# Editing an antibody Fv against a DUF5063 domain-containing protein

The target, a DUF5063 domain-containing protein from Actinomycetes (possibly just one domain of it): MSEDLTEFTAEIADQVESFIIAVTEVARGEAPDQAVSMLLLEVSQLLLAGGRLGAIVDVIPEERFEPDVGPDPDVDDLRERLAKLLAPIDTYTEVFDPYDPTVEPMTCRLSDDLADVVADLMHGLQHYRAGRPSEALWWWQFSYLANWGSTASAALRALQSVVAHVRLDAADSAEEFGESR

The starting antibody Fv: VH: EVQLQESGPSLVKPSQTLSLTCSVTGDSFIRQQWSWIRKFPGNKLEYMGYIWVDIDIYYHPSLKSRISITRDTSKNQYYLQLNSVTTEDTATYYCASNAPEVWGAGTTVTVSS VL: DIVLTQSPATLSVTPGDSVSLSCRASQSVGSTLHWYQQKSHESPRLLIKYASELESGIPSRFSGSGSGTDFTLSINSVETEDFGMYFCQQSNSDPWTFGGGTKLEIK

Modelled complex:
């Protein structure tokens, strides 16, 4: 793998690690009032990394993807903690492919989205930590285009909408009192 | 700078559970991968498993049915629990950081009646 | 399981000699092979990662080479503090395994 891609892969790996750490820390529920804004920030940063993955040429791994070097990550506990933490806002409606006219609106859950994104990112991180950076980079690029890119984008829209509702509702209340004159 | 220290019993009876604690100082406990490795008499090393952020847990396949690795971020500690021990589990047990440049001092555990 | 065979089992040398320690894998591990040193009454320490990457703080007299199934740890001009056990370890395939070790001793 070229020196430029080696440095890029290390940057992506760091961003992947930071996202996973941040989501799992938020899921502990020790700062519930900050959860939505922290998740919005983290998903935003991840999607910037995703945009960089989408902007480079297709990655070709140096070796076959065998062997798979790790167990599948178990994100069930993470999903359940996020569902409890986000319960009032967990469920939302989304259309995942706006260019497919046959796709109907779907019920989605932020807890599922975040856990599924973490699981995808972990698969690439397992390759990276096993000393296979080109396989890791290929996986992150492929899975960005195939899955977690759209999942994280949907989660971003939902999180931003929550922040907007909260902030504009408070502003509407203030304007209501000031404008009643 | 990371420092690790194992603690726990030096003698365990067969069929009991071996429980060890690794206390971590001098680094961010949350971000690191935390491992257990053991060295048998005769200098054979075995990588037992690791934990990272509670969702990335690896166990050696031969131990999978009786091993548990957990952590407590409030205490900066992580734990090894090995059930149903036999004399073949007699070893020196090490905790170690992820990218593991840093190992604990090791604790020798003897499984004997 | 991937078996790592280290040879020789014991290597007796005089300080100042240059030595090579062998690690052979029963099937390819690519470059995901690491080398550790353990001196008497000490914990293991990482010397070389990914076959040839020298760990920070390790003297430059240590070097690693190889890929696939055949790996070598080289020590250029052995010093008295280098005596002890040397282990290779692969992290390519589950389960992750160690070699049986080479004892480097003074002669």
């Amino acid at each position: 793998m070229s020196e430029d891609l080696t440095e890029f892969t290390a940057e992506i790996a760091d961003q992947v690690e930071s996202f996973i750490i941040a989501v799992t820390e938020v899921a502990r529920g020790e700062a519930p009032d900050q959860a939505v804004s922290m998740l919005l920030l983290e998903v935003s940063q991840l999607l910037l990394a995703g945009g960089r993955l989408g902007a480079i040429v297709d990655v070709i791994p140096e070796e076959r993807f065998e062997p798979d070097v790790g167990p599948d990550p178990d994100v069930d506990d993470l999903r359940e903690r996020l569902a409890k933490l986000l319960a009032p806002i967990d469920t939302y409606t989304e259309v995942f492919d706006p260019y497919d006219p046959t796709v109907e609106p779907m019920t989605c859950r932020l807890s599922d989205d975040l856990a599924d994104v973490v699981a995808d990112l972990m698969h690439g991180l397992q390759h990276y930590r096993a000393g296979r950076p080109s396989e890791a980079l290929w996986w992150w690029q492929f899975s960005y285009l195939a899955n977690w890119g759209s999942t994280a984008s949907a989660a971003l829209r939902a999180l931003q909408s929550v922040v907007a509702h909260v902030r504009l509702d408070a502003a509407d209340s203030a304007e209501e009192f000031g404008e009643s004159r | 700078e990371v420092q690790l220290q194992e603690s726990g019993p030096s003698l365990v009876k067969p069929s009991q559970t071996l429980s060890l604690t690794c206390s971590v100082t001098g680094d961010s406990f949350i971000r690191q991968q935390w491992s257990w490795i053991r060295k048998f008499p005769g200098n054979k090393l075995e990588y037992m498993g690791y934990i990272w952020v509670d969702i990335d847990i690896y166990y050696h396949p031969s131990l999978k049915s009786r091993i548990s690795i957990t952590r407590d971020t409030s205490k900066n500690q992580y734990y090894l629990q090995l059930n149903s021990v036999t004399t073949e589990d007699t070893a020196t047990y090490y905790c170690a950081s992820n990218a593991p440049e840093v190992w604990g001092a090791g604790t020798t555990v003897t499984v004997s009646s | 399981d991937i078996v790592l065979t280290q040879s020789p089992a014991t290597l007796s040398v005089t300080p100042g000699d240059s030595v090579s320690l062998s690690c052979r894998a029963s099937q390819s591990v690519g470059s995901t092979l690491h080398w550790y040193q353990q001196k008497s009454h000490e914990s293991p320490r990482l010397l070389i990662k990914y076959a040839s990457e020298l760990e920070s703080g390790i003297p430059s007299r240590f070097s690693g080479s190889g890929s696939g199934t055949d790996f070598t740890l080289s020590i250029n001009s052995v010093e008295t503090e280098d005596f002890g056990m040397y282990f290779c370890q692969q992290s390519n395939s589950d389960p992750w395994t160690f070699g049986g070790g080479t004892k480097l001793e003074i002669k």

HC and LC mark residues of the antibody's heavy and light chains, and all other residues are the target's. Numbering runs sequentially along each chain rather than by an antibody scheme. No experimental data stand behind these structures or outcomes; they are all predictions.

The site combines helices and loops. In the starting model, HC Trp52 of CDR-H2 lies on a helical patch where nonpolar Ile20, Ile21, Met122 and Leu125 meet charged Glu17 and Arg129. The same CDR reaches loop residues Pro71 and Asp74, while the light chain sits by Gly131 in another loop.

## HC I30Y, HC V53L and LC N92V

Q: Are these edits predicted to make the Fv a better binder?

A: No, a worse one, so the starting design stays. HC Ile30 originally rests against Glu25 and HC Val53 against Thr24, while LC Asn92 grazes Pro67 and Arg132. The candidate cannot be placed on the target with confidence, so its contacts are unknown. The larger heavy-chain residues may crowd the surface, but no single edit can be blamed.

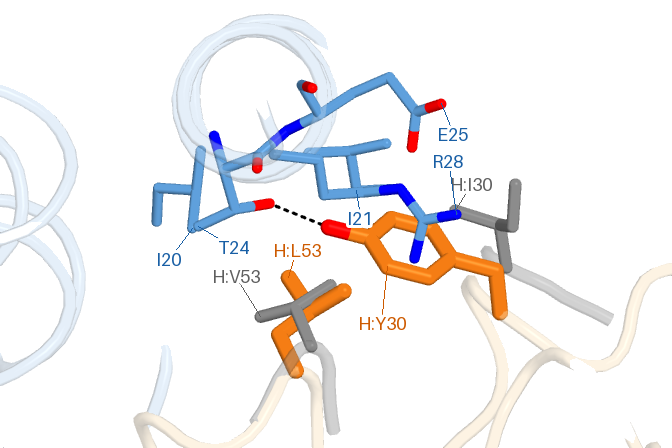
HC I30Y and HC V53L near target Ile21, Thr24 and Glu25, with old side chains in gray, new ones in orange and target residues in blue. Here and below, any dashes link polar atoms that lie close in one sampled model; the discussion ignores those that don't recur across predictions.

## HC I30N, HC D54Q and LC W96F

Q: Do these edits help predicted binding, hurt it, or leave it alone?

A: They hurt it and are dropped. Polar asparagine replaces the HC isoleucine beside Glu25. Before editing, HC Asp54 has no consistent partner and LC Trp96 only brushes Val69. No reliable pose emerges afterward, and such sparse contacts do little to explain the decline.

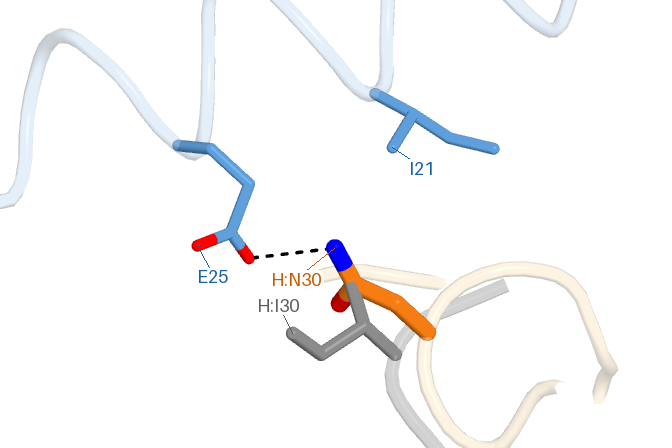
HC I30N beside target Ile21 and Glu25.

## LC D94Y

Q: If we introduce LC D94Y, should we expect the binder to improve?

A: Yes, improvement is expected, and this becomes the best design so far. LC Asp94 in CDR-L3 makes no lasting contact, whereas tyrosine lies against Val69 and Gly70. A broad ring plausibly suits this uncharged stretch of loop better than a short carboxylate, especially where glycine leaves the backbone accessible. The gain comes even though LC Tyr50 loosens from Gly131.

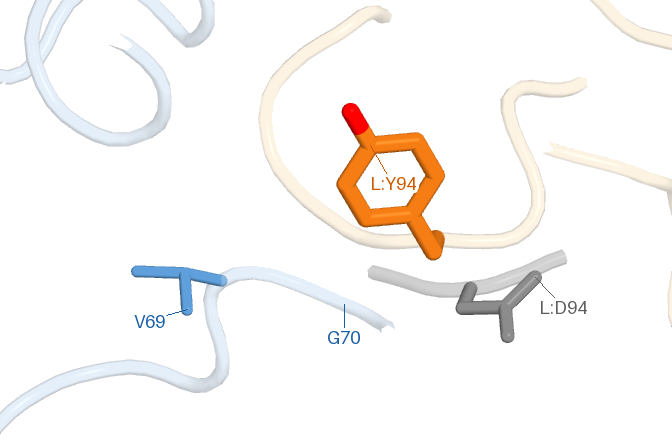
LC D94Y beside target Val69 and Gly70.

## HC I30K, HC W52E and HC Y58L

Q: Do these edits reduce the binder's predicted affinity?

A: Yes, it seems to fall sharply, and none is kept. They replace the isoleucine at Glu25, the tyrosine at Pro71 and the tryptophan covering the helical patch. The new binding mode is uncertain. Burying glutamate among Ile21, Met122 and Leu125, near acidic Glu17, would probably be costly, though the other edits may contribute.

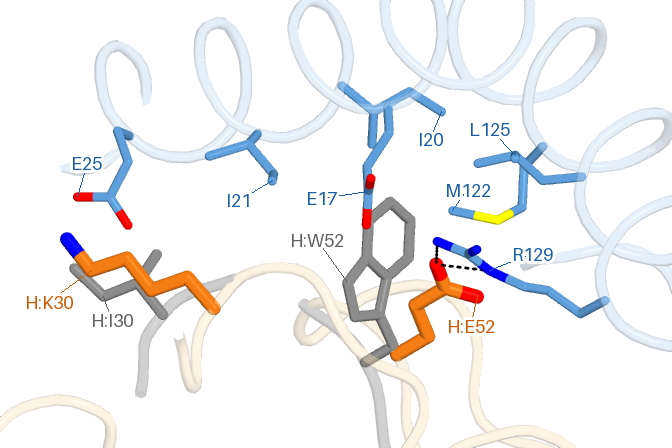
HC W52E and HC I30K with target Glu17, Ile21, Glu25, Met122 and Arg129.

## HC W52Q and LC Y50H

Q: Does this pair raise modelled binding?

A: It doesn't; it lowers it greatly and is discarded. The model finds no convincing placement. In the best design so far, LC Tyr50 only skims Arg129 and Gly131, so losing HC Trp52 is the likelier cause. Glutamine carries no charge, yet its flexible, polar side chain is a poor substitute for a flat ring on nonpolar surface.

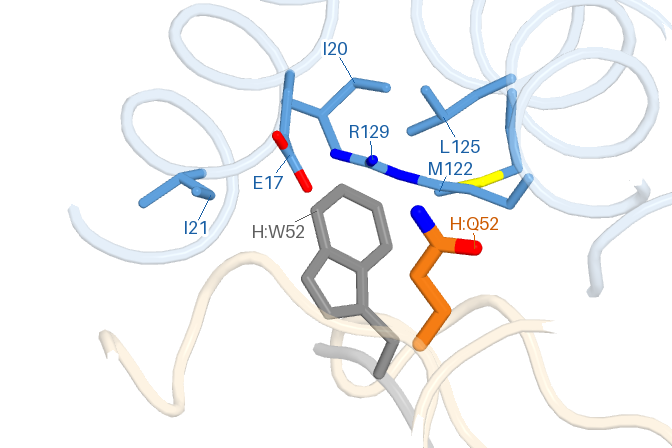
HC W52Q among target Glu17, Ile20, Ile21, Met122, Leu125 and Arg129.

## HC W52F

Q: Is HC W52F predicted to make a better binder?

A: No, it's about the same, so tryptophan stays. Phenylalanine gives up Ile20 but still meets Glu17, Ile21, Met122, Leu125 and Arg129, suggesting that a smaller aromatic ring is enough here. Nearby, HC Arg31 gains salt bridges to Asp14 and Glu17, HC Ile30 moves from Glu25 to Ile21, and framework HC Thr73 loses its hydrogen bond to Arg28. These changes may roughly cancel.

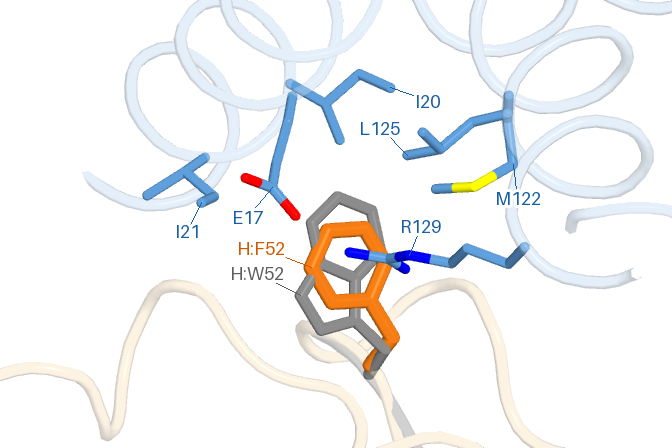
HC W52F among target Glu17, Ile20, Ile21, Met122, Leu125 and Arg129.

## HC R31L, HC W52S and HC I55L

Q: How do these edits rate for predicted binding: helpful, harmful or neutral?

A: Very harmful, and the best design so far stands. In that design, HC Arg31 leans on Ile21, and HC Ile55 touches Val75 and Leu78 while making a backbone-to-backbone hydrogen bond with Asp74. The candidate has no dependable pose. Serine is probably too small to cover the patch under HC Trp52, but its effect cannot be separated from that of the leucines.

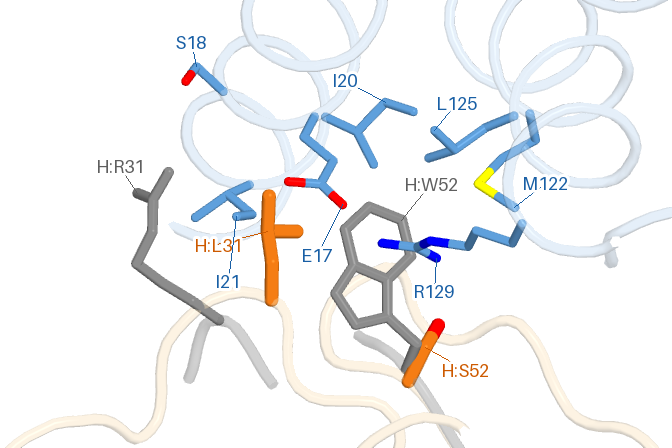
HC W52S and HC R31L, laid onto the earlier design's pose, with target Glu17, Ser18, Ile21, Met122 and Leu125.

## HC I30L and HC A99G

Q: Should we expect these edits to improve the binder?

A: No, expect no meaningful change; neither is carried forward. HC Leu30 meets Glu25 as isoleucine does, and HC position 99 in CDR-H3 has no stable target contact as either alanine or glycine. The interface appears largely undisturbed.

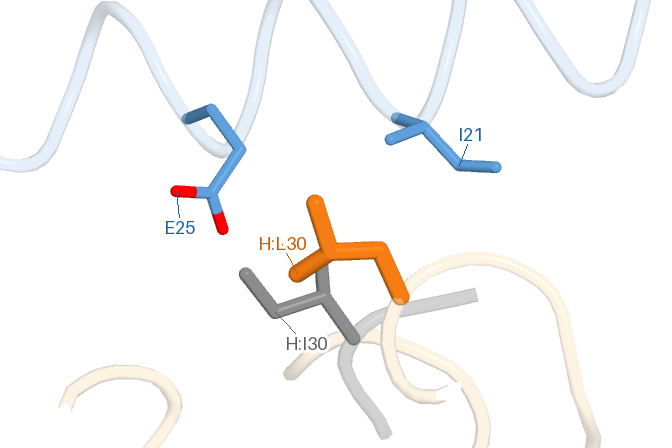
HC I30L beside target Ile21 and Glu25.

## HC W52F, LC S31K and LC T32F

Q: Does this combination raise predicted binding?

A: It does, and all three edits enter the best design so far. In CDR-L1, LC Phe32 keeps threonine's contact with Gly131 and extends to Arg132, whose flat, charged end is a good chemical partner for a ring. LC Lys31 just reaches Gly131, where serine has no regular contact.

HC Phe52 covers less than tryptophan, retaining Met122, Leu125 and Arg129. Meanwhile HC Arg31 forms salt bridges to Asp14 and Glu17, and HC Ile55 gains Met122. Since HC W52F alone is neutral, the benefit probably needs one or both light-chain edits.

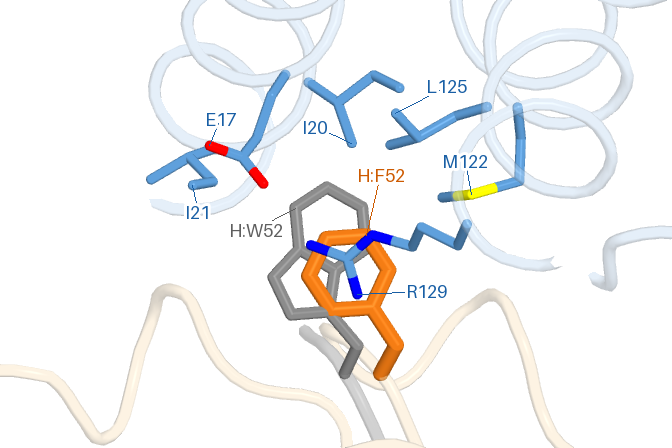
HC W52F with target Glu17, Ile20, Ile21, Met122, Leu125 and Arg129.

## HC D56M, HC Y58H and LC Y50F

Q: Do these edits reduce computed affinity?

A: Yes, it seems to drop steeply, so they are set aside. HC Asp56 sits against Met122 and hydrogen-bonds to Gln126, a bond methionine is poorly equipped to keep. The other edits alter the rings touching Pro71 and Gly131. Losing the aspartate is a plausible cause, but without a trustworthy pose that remains an inference.

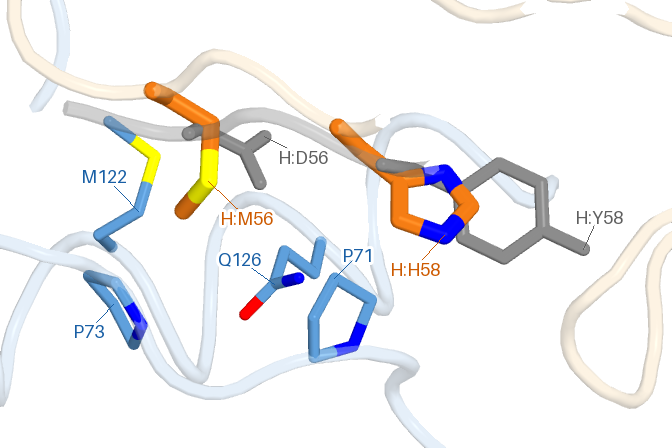
HC D56M and HC Y58H with target Pro71, Pro73, Met122 and Gln126.

## HC Y50F, HC I55F and HC D56T

Q: Do these edits make a better binder in the model?

A: No, a far worse one, and they are not kept. Beforehand, HC Tyr50 lightly touches Pro71 and Gln126, and HC Ile55 fits against Asp74 and Met122. The candidate's placement is unresolved. A bulky ring at HC position 55 might disturb the backbone bond to Asp74, while HC Thr56 lacks the carboxylate that suits Gln126.

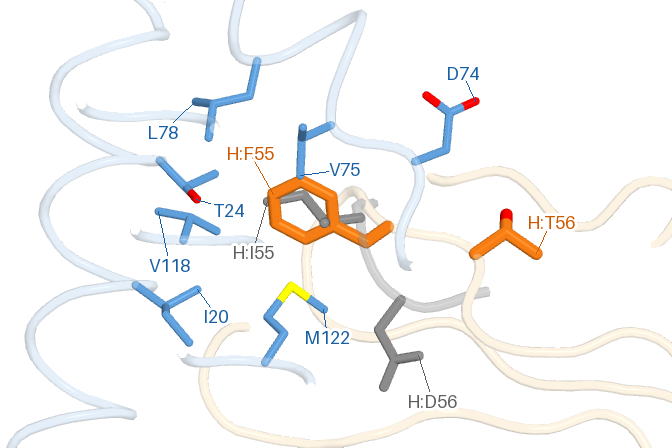
HC I55F and HC D56T with target Asp74, Val75, Leu78, Val118 and Met122.

## HC Y58R, LC Y50I and LC Y94N

Q: Do these edits help, hurt or make no difference to predicted binding?

A: They hurt badly, leaving the best design so far unchanged. Each removes a tyrosine that rests on a target loop: HC Tyr58 on Pro71, LC Tyr50 on Gly131, and LC Tyr94 on Asp68 and Gly70. No clear binding mode remains, perhaps because so much flat contact surface disappears at once.

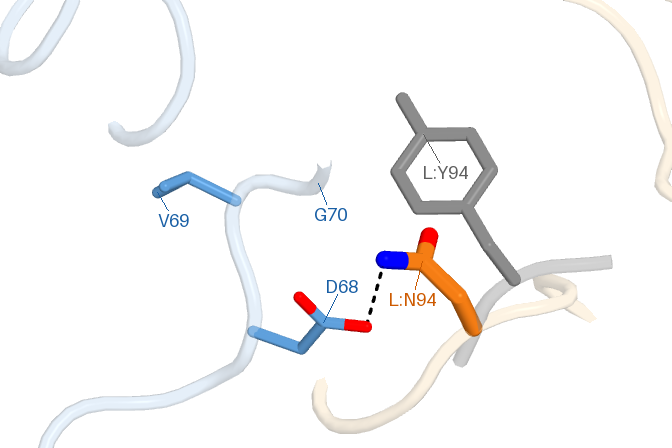
LC Y94N beside target Asp68, Val69 and Gly70.

## HC I30V, LC F32Y and LC Y94N

Q: If we introduce these edits, should we expect an improvement?

A: No, expect a decline; the candidate is dropped. HC Val30 preserves the contact with Ile21. LC Tyr32 stays on Arg132 but trades Gly131 for Glu63, and LC Asn94 replaces ring contacts at Asp68 and Gly70 with a hydrogen bond to the Val69 backbone.

Elsewhere, Arg132 bonds to the LC Ser91 backbone instead of LC Asn92, HC Asp56 loses its packing against Gln126, and HC Thr73 loses its bond to Arg28. Given the earlier gain from LC D94Y, removing that ring is a reasonable suspect, though it is not tested alone here.

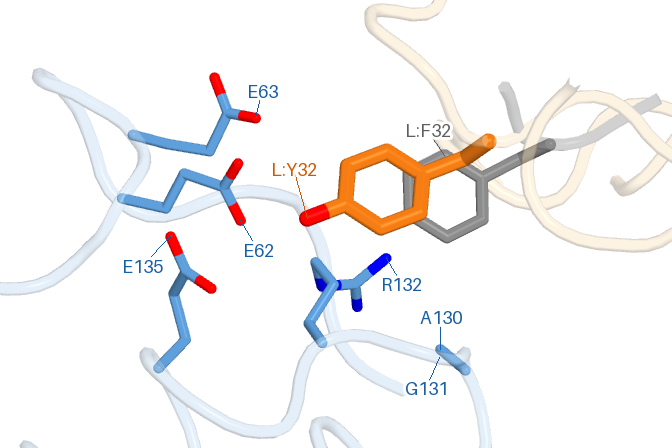
LC F32Y with target Glu63, Gly131 and Arg132.

## HC I57M and LC K31R

Q: Does this pair raise modelled binding?

A: It does, giving a new best design so far. The edited residues' contacts hardly explain why: HC Met57 grazes Asp74 as well as the Pro71 that isoleucine brushes, and LC Arg31 loses lysine's faint touch on Gly131. The effect may be indirect, since HC Ile55 regains Val75 and Leu78, although the bond from HC Thr73 to Arg28 is lost.

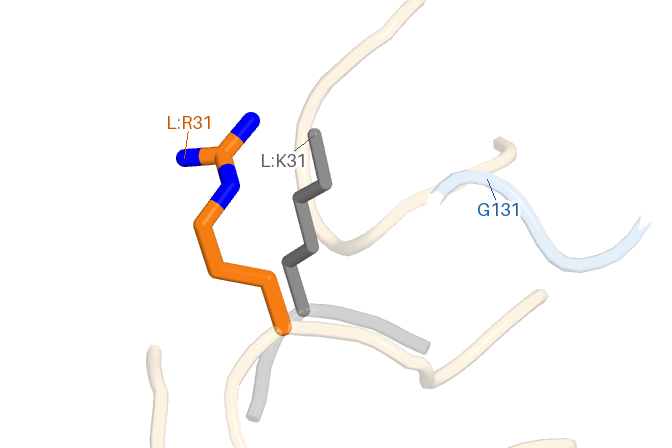
LC K31R near target Gly131.

## HC R31K, HC F52Y and HC Y58F

Q: Do these edits reduce predicted affinity?

A: No, it seems to increase, and all three are kept. HC Tyr52 retains Met122, Leu125 and Arg129 and adds a hydrogen bond to Glu17, plausibly matching both the nonpolar patch and its polar rim. HC Lys31 lies along Glu17 and Ile21, giving up arginine's salt bridges to Asp14 and Glu17 and its hydrogen bonds to Ser18 and Arg129. HC Phe58 touches Pro71 more lightly than tyrosine does.

Arg129 also gains a hydrogen bond from HC Gln33 and a salt bridge from HC Asp56. The new polar contacts may outweigh those lost, but no single edit can take the credit.

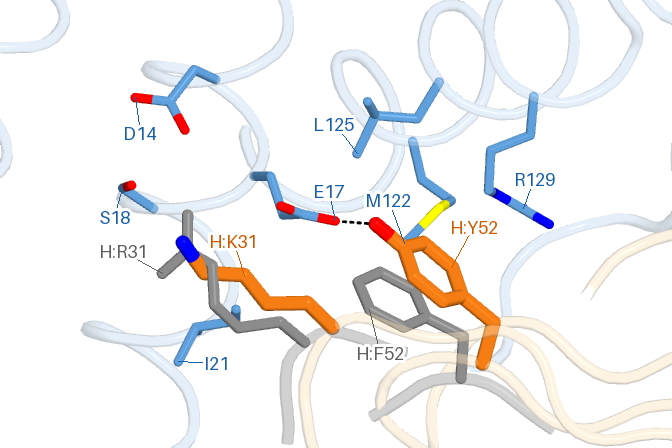
HC F52Y and HC R31K with target Asp14, Glu17, Ile21, Met122, Leu125 and Arg129.

## The resulting design

The best design overall: VH: EVQLQESGPSLVKPSQTLSLTCSVTGDSFIKQQWSWIRKFPGNKLEYMGYIYVDIDMFYHPSLKSRISITRDTSKNQYYLQLNSVTTEDTATYYCASNAPEVWGAGTTVTVSS VL: DIVLTQSPATLSVTPGDSVSLSCRASQSVGRFLHWYQQKSHESPRLLIKYASELESGIPSRFSGSGSGTDFTLSINSVETEDFGMYFCQQSNSYPWTFGGGTKLEIK

It carries HC R31K, HC W52Y, HC I57M, HC Y58F, LC S31R, LC T32F and LC D94Y. It is predicted to be far better than the start, with a confidently modelled interface. In this complex, LC Arg31 forms a salt bridge with Glu63 and a hydrogen bond to the Gly131 backbone.

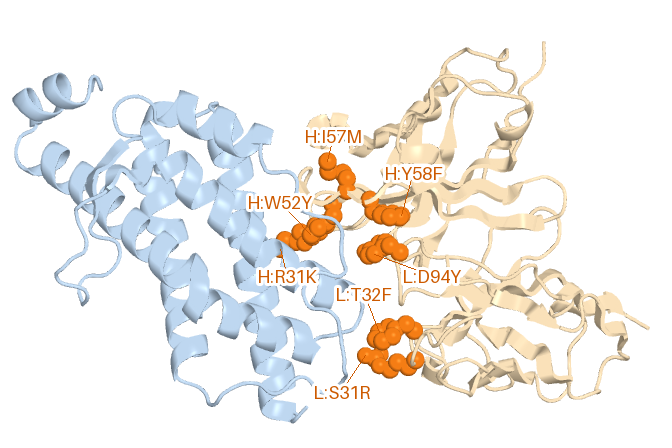
The whole final complex, with the target in pale blue, the binder in pale orange and side chains that differ from the start as orange spheres.

## What this target wants from a binder

The predictions favor an aromatic ring at HC position 52, against Met122, Leu125 and Arg129. Tryptophan and phenylalanine fare alike, and tyrosine adds a bond to Glu17. Around it, they favor keeping HC Ile55, with its backbone bond to Asp74, and acidic HC Asp56 facing Gln126 and Arg129. HC Ile30 and HC Lys31 cover Ile21.

On the light chain, the predictions favor rings against the target's loops. Tyrosine at LC position 94, beside Gly70, is the only gain shown by a single edit. LC Phe32 on Arg132 and LC Arg31 near Glu63 are supported only in combination with other edits.

They disfavor small or polar nonaromatic residues at HC position 52, replacing HC Ile55 or HC Asp56, and stripping rings from the loop contacts. Each of these warnings comes from candidates with several edits, so the cost of any one substitution remains uncertain.